Side-chain substitutions in a minibinder against UPF0235 protein Pla110_34270

A serine in a short loop between two helices marks the binding site on UPF0235 protein Pla110_34270, from Planctomycetaceae. An isoleucine and an alanine follow it in the loop, and the surrounding helices carry a mix of acidic, basic and uncharged side chains. All structures and effects on binding described here are computed, and none has been tested by experiment.

Target sequence: MLLPTISDHPDGLILPLKVSPKAKRNGVTGIHDDQLKISVTAVPEKGKANLAVLKLLAKELSIARSQLEILRGDTSPQKQVLLRNISRDELESQLTSLLQE

Starting binder sequence: GMSREELEAFLEFLAREMRIIFRLMRSGSARDRRIYRRLRRIHKRLMDRYNEEEEEAEEAEAQQ

Co-folded model of the target and the binder:
Amino acid sequence: MLLPTISDHPDGLILPLKVSPKAKRNGVTGIHDDQLKISVTAVPEKGKANLAVLKLLAKELSIARSQLEILRGDTSPQKQVLLRNISRDELESQLTSLLQE
Amino acid sequence: GMSREELEAFLEFLAREMRIIFRLMRSGSARDRRIYRRLRRIHKRLMDRYNEEEEEAEEAEAQQ
């Protein structure tokens, strides 16, 4: 199973994303360049697309929204999201369940 | 139902159990895979409720 590259951060773990805005539906669509591919229906305005990404991640990874923060790529389709209060094993198990091949 | 603190504690408990079962699944047990999927479904349902309540509270504050 190929997973995105998860990096360490003092406050948690970093999950790299490739985001496609203005999609037909919200969803995780796979892996691209070791990044988790995310589609959101929201327009690419800074606040709307970013909020949609965080809501989708919380739902799909089964974690609280308060555990998520965009660290880099606020206005870019390539983003780095910080996940707090989750171990690497827990994150990998959730990603594996989500990306089942 | 559950208080918010009780829900948080139960969600943490479920997440811990899911991690343990996930590691056991590496031995290929179909039973363990079934148990994991059931736990994940329950955890996801409760986490979705938890997040929805948090969003409702945030929206209420923003409208003050």

The binder has 64 residues and two helices. In the starting model, Arg19 and Phe22 of its first helix meet target Glu90 and Ser93. Its second helix runs along the target stretch from Lys59 to Arg65, including the loop of Ser62, Ile63 and Ala64. Every substitution is in the binder, and each variant is built on and compared with the current lead, initially the starting design.

The substitution Y36F, in the second helix, is favored by the calculation. Binder Tyr36 only grazes target Ser93 and Gln94, whereas Phe36 rests against Ser93. Removing the hydroxyl probably lets the ring settle without having to accommodate a polar tip. This variant becomes the current lead.

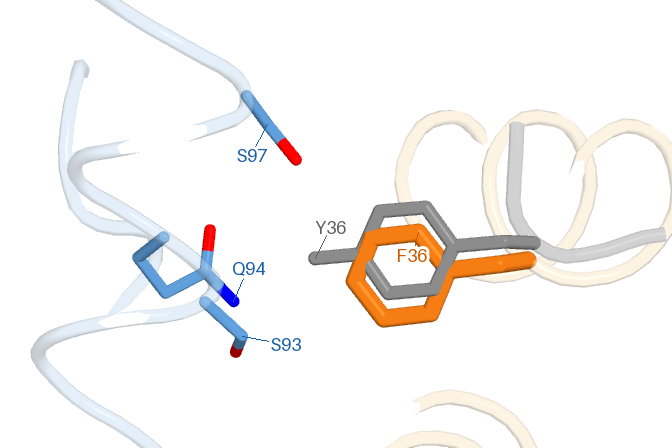
Y36F near target Ser93, Gln94 and Ser97, with the old side chain in gray, the new one in orange and target residues in blue. Here and below, any dashes link polar atoms that lie close in one sampled model; the description keeps to bonds found in a majority of the models.

Combining R40M and M47Y, both in the second helix, makes predicted binding much weaker. In the lead, binder Arg40 hydrogen-bonds to the backbone of target Glu60 and to Gln94, and lies against Gln94 and Ser97. Binder Met47 covers the target loop from Ser62 to Ala64. The variant cannot be placed reliably on the target. Methionine cannot donate arginine's hydrogen bonds, and tyrosine may be too bulky for the loop, so either change could be responsible.

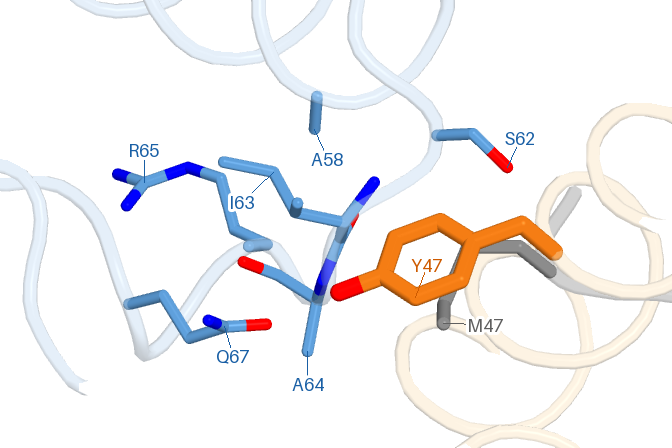
M47Y, with the variant laid onto the earlier design's pose, beside target Ala58, Ser62, Ile63, Ala64, Arg65 and Gln67.

A variant with F22L in the first helix and M47L in the second is far inferior by the score. The original side chains contact target Ser93 and the loop, respectively, and with both replaced no dependable binding arrangement emerges. Both positions remain hydrophobic, which suggests that shape matters at one or both. Branched leucine may, for example, follow the loop less well than flexible methionine.

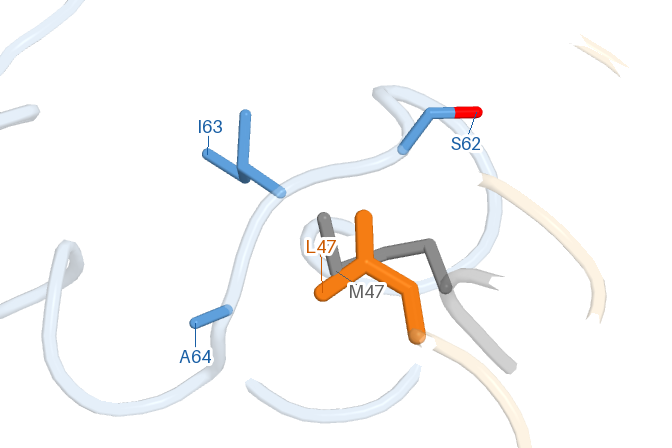
M47L beside target Ser62, Ile63 and Ala64.

Together, A15H in the first helix and N51H in the second are strongly disfavored by the calculation. Binder Asn51 hydrogen-bonds to the backbone of target Ile63 and Arg65 and rests on Ala64. His51 instead bonds to the backbone of Ala58 and lies against Ala58 and Lys59. Position 15 trades a faint contact with target Glu90 for equally faint ones with Gln67 and Asn85. The whole binder shifts: its Leu11 reaches Ala64, and its Arg40 leaves the Glu60 backbone for Ser93. The small asparagine amide may help hold the binder in register, although His15 could also drive the movement.

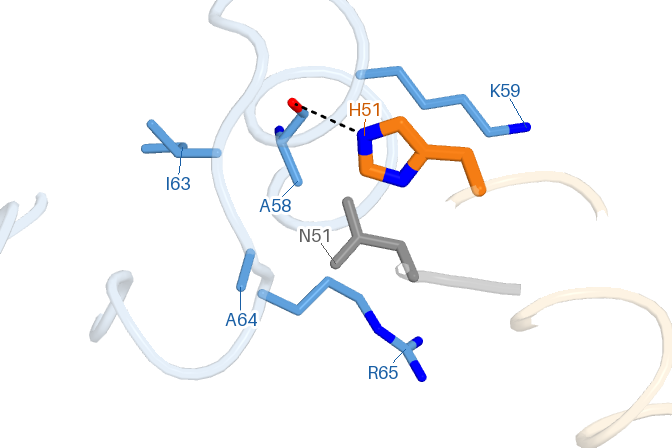
N51H among target Ala58, Lys59, Ile63, Ala64 and Arg65.

The second-helix pair H43L and N51T is predicted to be very harmful. Binder His43 both touches and hydrogen-bonds to target Ser62, while Asn51 bonds to the backbone further along. The variant's position on the target is uncertain. Leucine has no side-chain hydrogen-bonding group, and threonine may be too short to replace asparagine, so the loop plausibly loses polar partners at both ends.

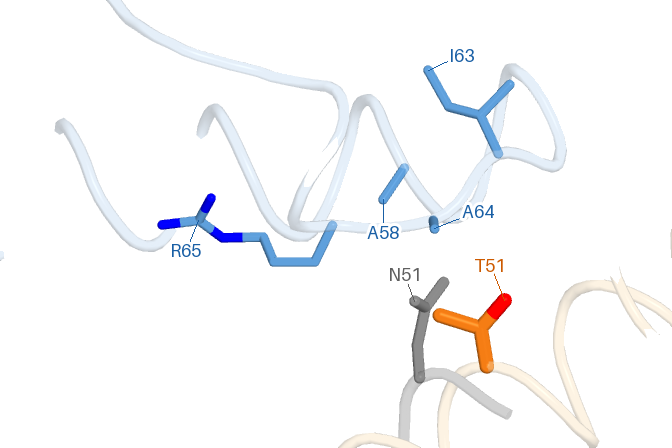
N51T, with the variant laid onto the earlier design's pose, near target Ala58, Ile63, Ala64 and Arg65.

With F22D and R23Q in the first helix, predicted binding is much weaker. In the lead, binder Phe22 lies on target Ser93 and binder Arg23 forms a salt bridge with target Asp89. Modeling yields no trustworthy complex for the variant. Aspartate removes a hydrophobic surface and brings negative charge toward target Asp89 and Glu90 just as a positive neighbor disappears, which is a plausible cause.

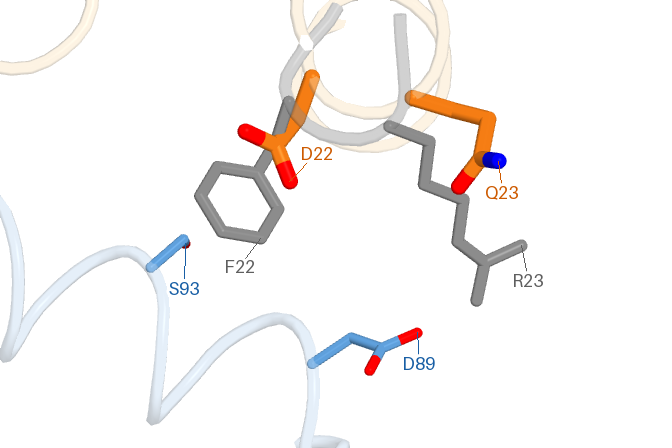
F22D and R23Q, with the variant laid onto the earlier design's pose, opposite target Asp89 and Ser93.

The first-helix substitutions M18L and R23L give a variant that is far inferior by the score. Binder Met18 only brushes target Gln94, and leucine at position 23 cannot keep the salt bridge to Asp89. Again the binder finds no well-defined placement. These contacts do not readily explain so large an effect, and the roles of the substitutions cannot be separated.

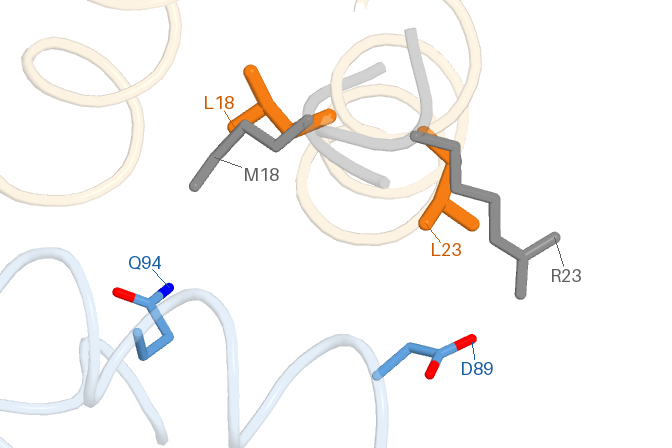
R23L and M18L with target Asp89 and Gln94.

On its own, E55Q in the second helix is predicted to be harmful. Binder Glu55 forms a salt bridge with target Lys55, which Gln55 hardly reaches. Because the two side chains are nearly the same size, the lost negative charge is the likely cause.

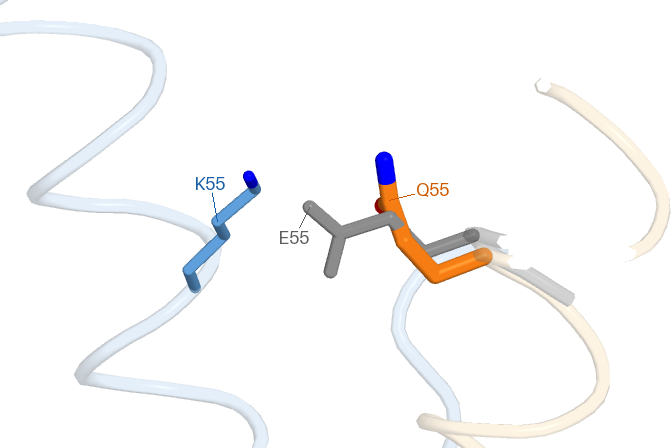
E55Q opposite target Lys55.

Pairing F22M in the first helix with K44I in the second is disfavored by the calculation. Binder Met22 spreads over target Asp89 and Glu90 as well as Ser93, and binder Met18 gains contact with Glu90. However, Ile44 keeps only a marginal contact with target Ser62, where Lys44 had packing, a backbone hydrogen bond and a further bond to the Lys59 backbone. Binder Arg19 also loses Glu90, and Arg40 loses the Glu60 backbone. The polar losses appear to outweigh the added packing.

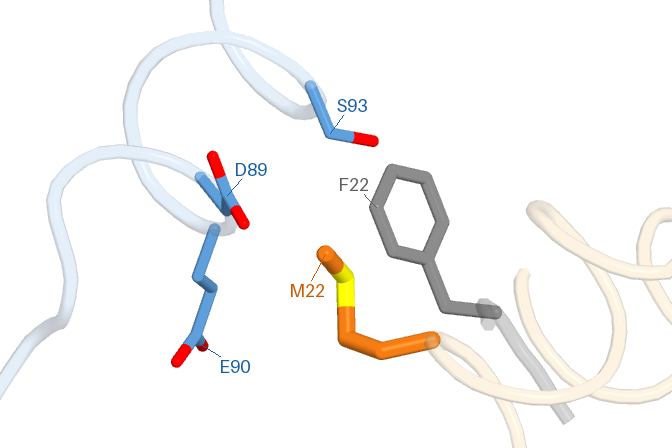
F22M, with the old binder laid onto the new pose, against target Asp89, Glu90 and Ser93.

With R23F in the first helix and D48E in the second, predicted binding is stronger. Binder Phe23 gives up the salt bridge to target Asp89 and makes no lasting target contact. Glu48 lies against target Lys59, without the salt bridge that Asp48 made. Elsewhere, binder Arg40 gains a salt bridge with target Glu101, and binder Lys44 exchanges its bond to the Lys59 backbone for a salt bridge with Glu60. These indirect gains may account for the result, and the original charge pairs at positions 23 and 48 are evidently dispensable here. Both substitutions enter the current lead.

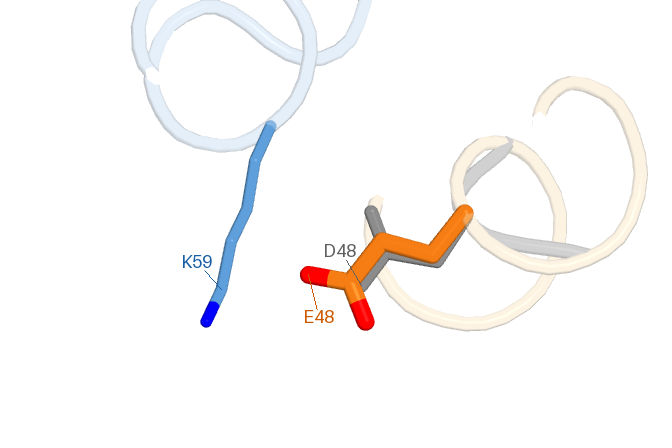
D48E beside target Lys59.

A variant carrying A15S in the first helix and M47Q in the second is strongly disfavored. Binder Ser15 just reaches target Glu90, where Ala15 had no regular contact. Gln47 still touches target Ser62 and Ile63 but not Ala64. Binder Tyr50 and Asn51 also lose Ala64, and Asn51 loses its bond to the Arg65 backbone. Although binder His43 adds a backbone hydrogen bond to Ser62, the far end of the loop appears to come loose.

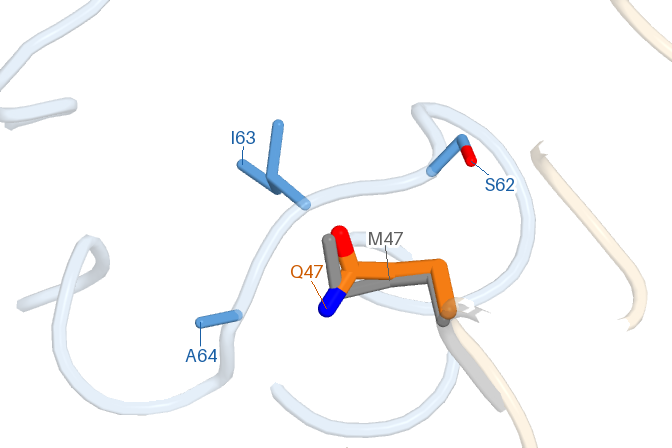
M47Q along target Ser62, Ile63 and Ala64.

When M47Q is combined instead with F10M in the first helix, predicted binding is again much weaker. Binder position 10 has no persistent target contact with either side chain. Gln47 again misses target Ala64, and binder Asn51 again loses Ala64 and the Arg65 backbone, despite binder Phe36 regaining contact with Ser93. The same pattern with a different partner points to M47Q. A polar amide seems a poor substitute for methionine's nonpolar tip on this loop.

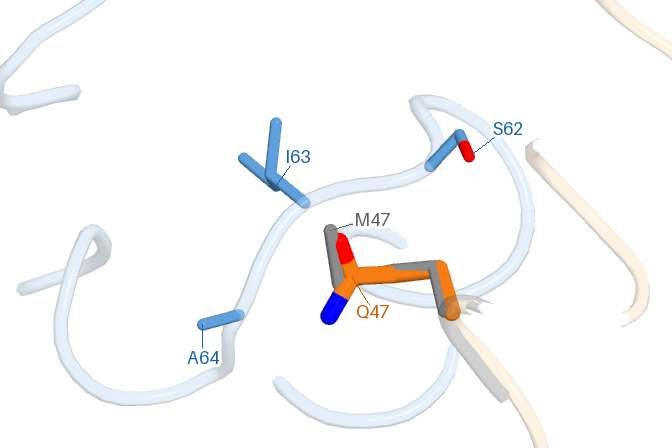
M47Q with target Ser62, Ile63 and Ala64.

The substitution E12A, in the first helix, is predicted to be harmless but brings no gain. Neither side chain engages the target consistently, and the loss of packing between binder Arg19 and target Glu90 has little apparent effect. The current lead keeps Glu12.

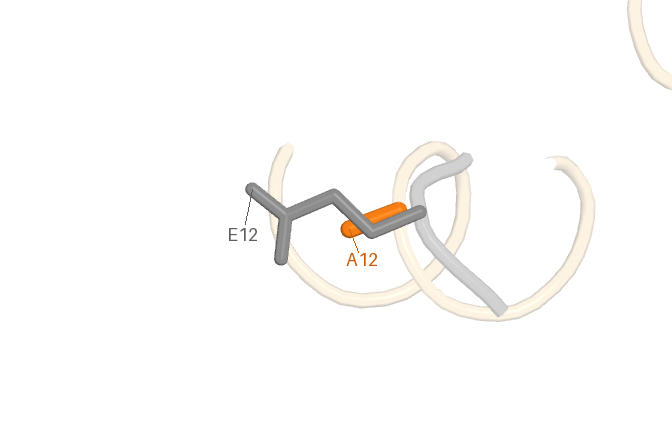
E12A, with no target residue close enough to be drawn.

The combination of G1S, at the binder's N-terminus, and E48A, in the second helix, is superior by the score. Position 1 has no regular target contact before or after, and Ala48 gives up the packing of Glu48 on target Lys59. The contacts do not explain the gain. Alanine's preference for helices could contribute, but neither substitution is tested alone. Both are carried forward.

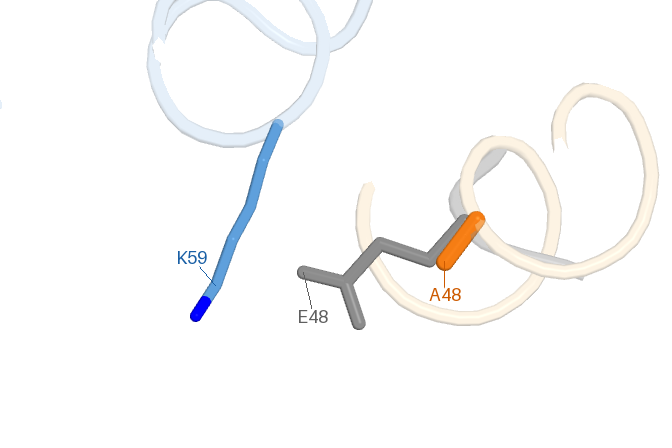
E48A near target Lys59.

Introducing R19K in the first helix and E55D in the second leaves predicted binding essentially unchanged. Binder Lys19 preserves arginine's packing and salt bridge with target Glu90. The shorter Asp55 pairs with target Arg65 instead of Lys55. Taken with E55Q, this suggests that negative charge at binder position 55 matters more than which basic residue it meets. The current lead stays as it is.

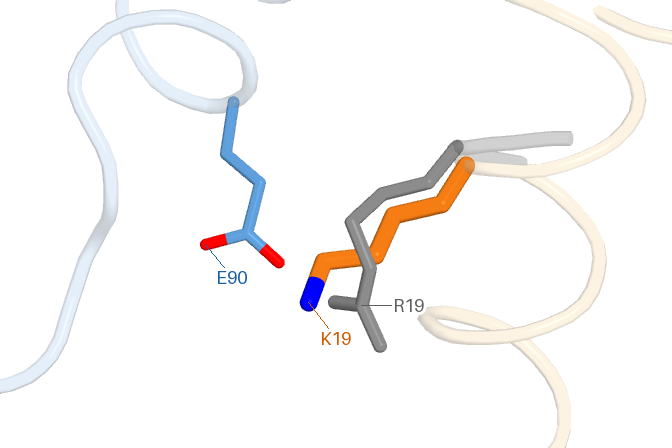
R19K opposite target Glu90.

The first-helix pair R19Q and F22I is predicted to be helpful. Binder Gln19 still lies against target Glu90, with a hydrogen bond replacing the salt bridge. Ile22 contacts target Asp89, Glu90 and Ser93, where Phe22 reached only Ser93, and binder Phe36 resumes packing on Ser93. The smaller side chains may let the helices fit more closely. Met22 had similar reach in a disfavored variant, however, so broader packing is no guarantee, and neither substitution can take sole credit. This variant becomes the current lead.

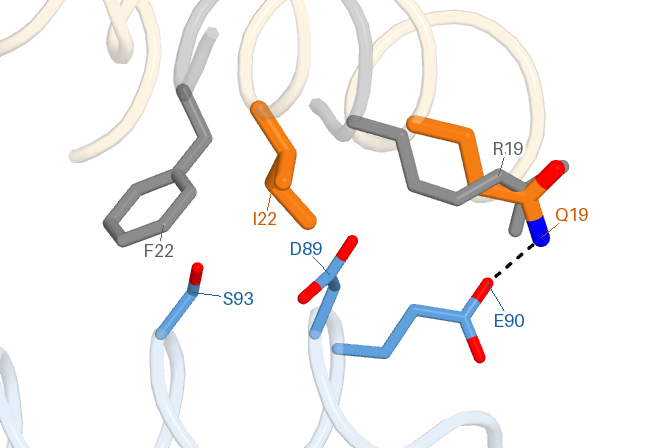
F22I and R19Q against target Asp89, Glu90 and Ser93.

The substitution F36V, in the second helix, is predicted to be very harmful. Binder Val36 no longer reaches target Ser93. Binder Ile22 also loses Glu90 and Ser93, while Arg40 gives up the Glu60 backbone and bonds to Ser93. The phenyl ring probably fills space that valine cannot and supports the neighboring contacts. Phe36 is retained.

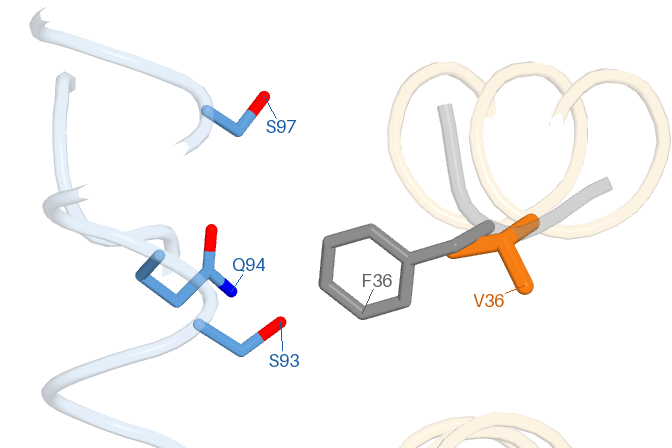
F36V near target Ser93, Gln94 and Ser97.

The best design overall carries G1S, R19Q, F22I, R23F, Y36F and D48A relative to the start. It is far superior to the starting design by the score, and its interface is predicted with confidence.

Final binder sequence: SMSREELEAFLEFLAREMQIIIFLMRSGSARDRRIFRRLRRIHKRLMARYNEEEEEAEEAEAQQ

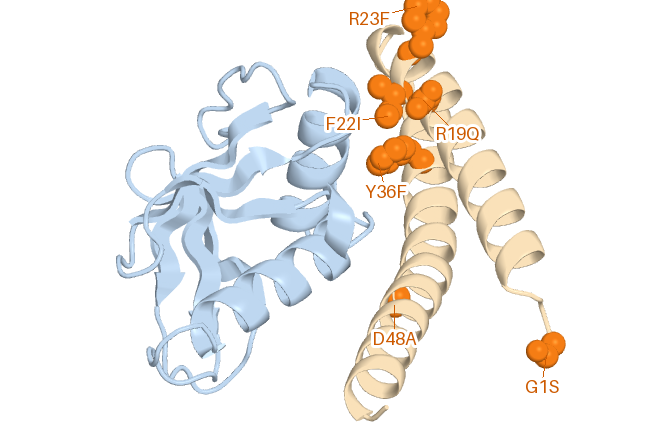
The final complex, with the target in pale blue, the binder in pale orange and side chains that differ from the start as orange spheres.

Along the target loop, the predictions favor binder His43 hydrogen-bonded to Ser62, a flexible nonpolar Met47 across Ser62 to Ala64, and a small Asn51 amide bonded to the Ile63 and Arg65 backbone. Long basic side chains at binder positions 40 and 44 suit target Glu101 and Glu60, with Arg40 also lying along Gln94, Ser97 and Leu98. Every variant altering these binder positions is disfavored, though always with a second substitution present. Around target Ser93, the predictions favor phenylalanine at binder position 36 and a hydrophobic residue such as isoleucine at 22, with a hydrogen-bond donor at 19 for Glu90 and Arg26 paired with Asp89. Binder position 55 is best kept acidic for target Lys55 or Arg65, whereas positions 23 and 48 need no charge. The changes to avoid, by these calculations, are shrinking Phe36 to valine, neutralizing Glu55, making position 47 polar and, less certainly, placing an acid at position 22.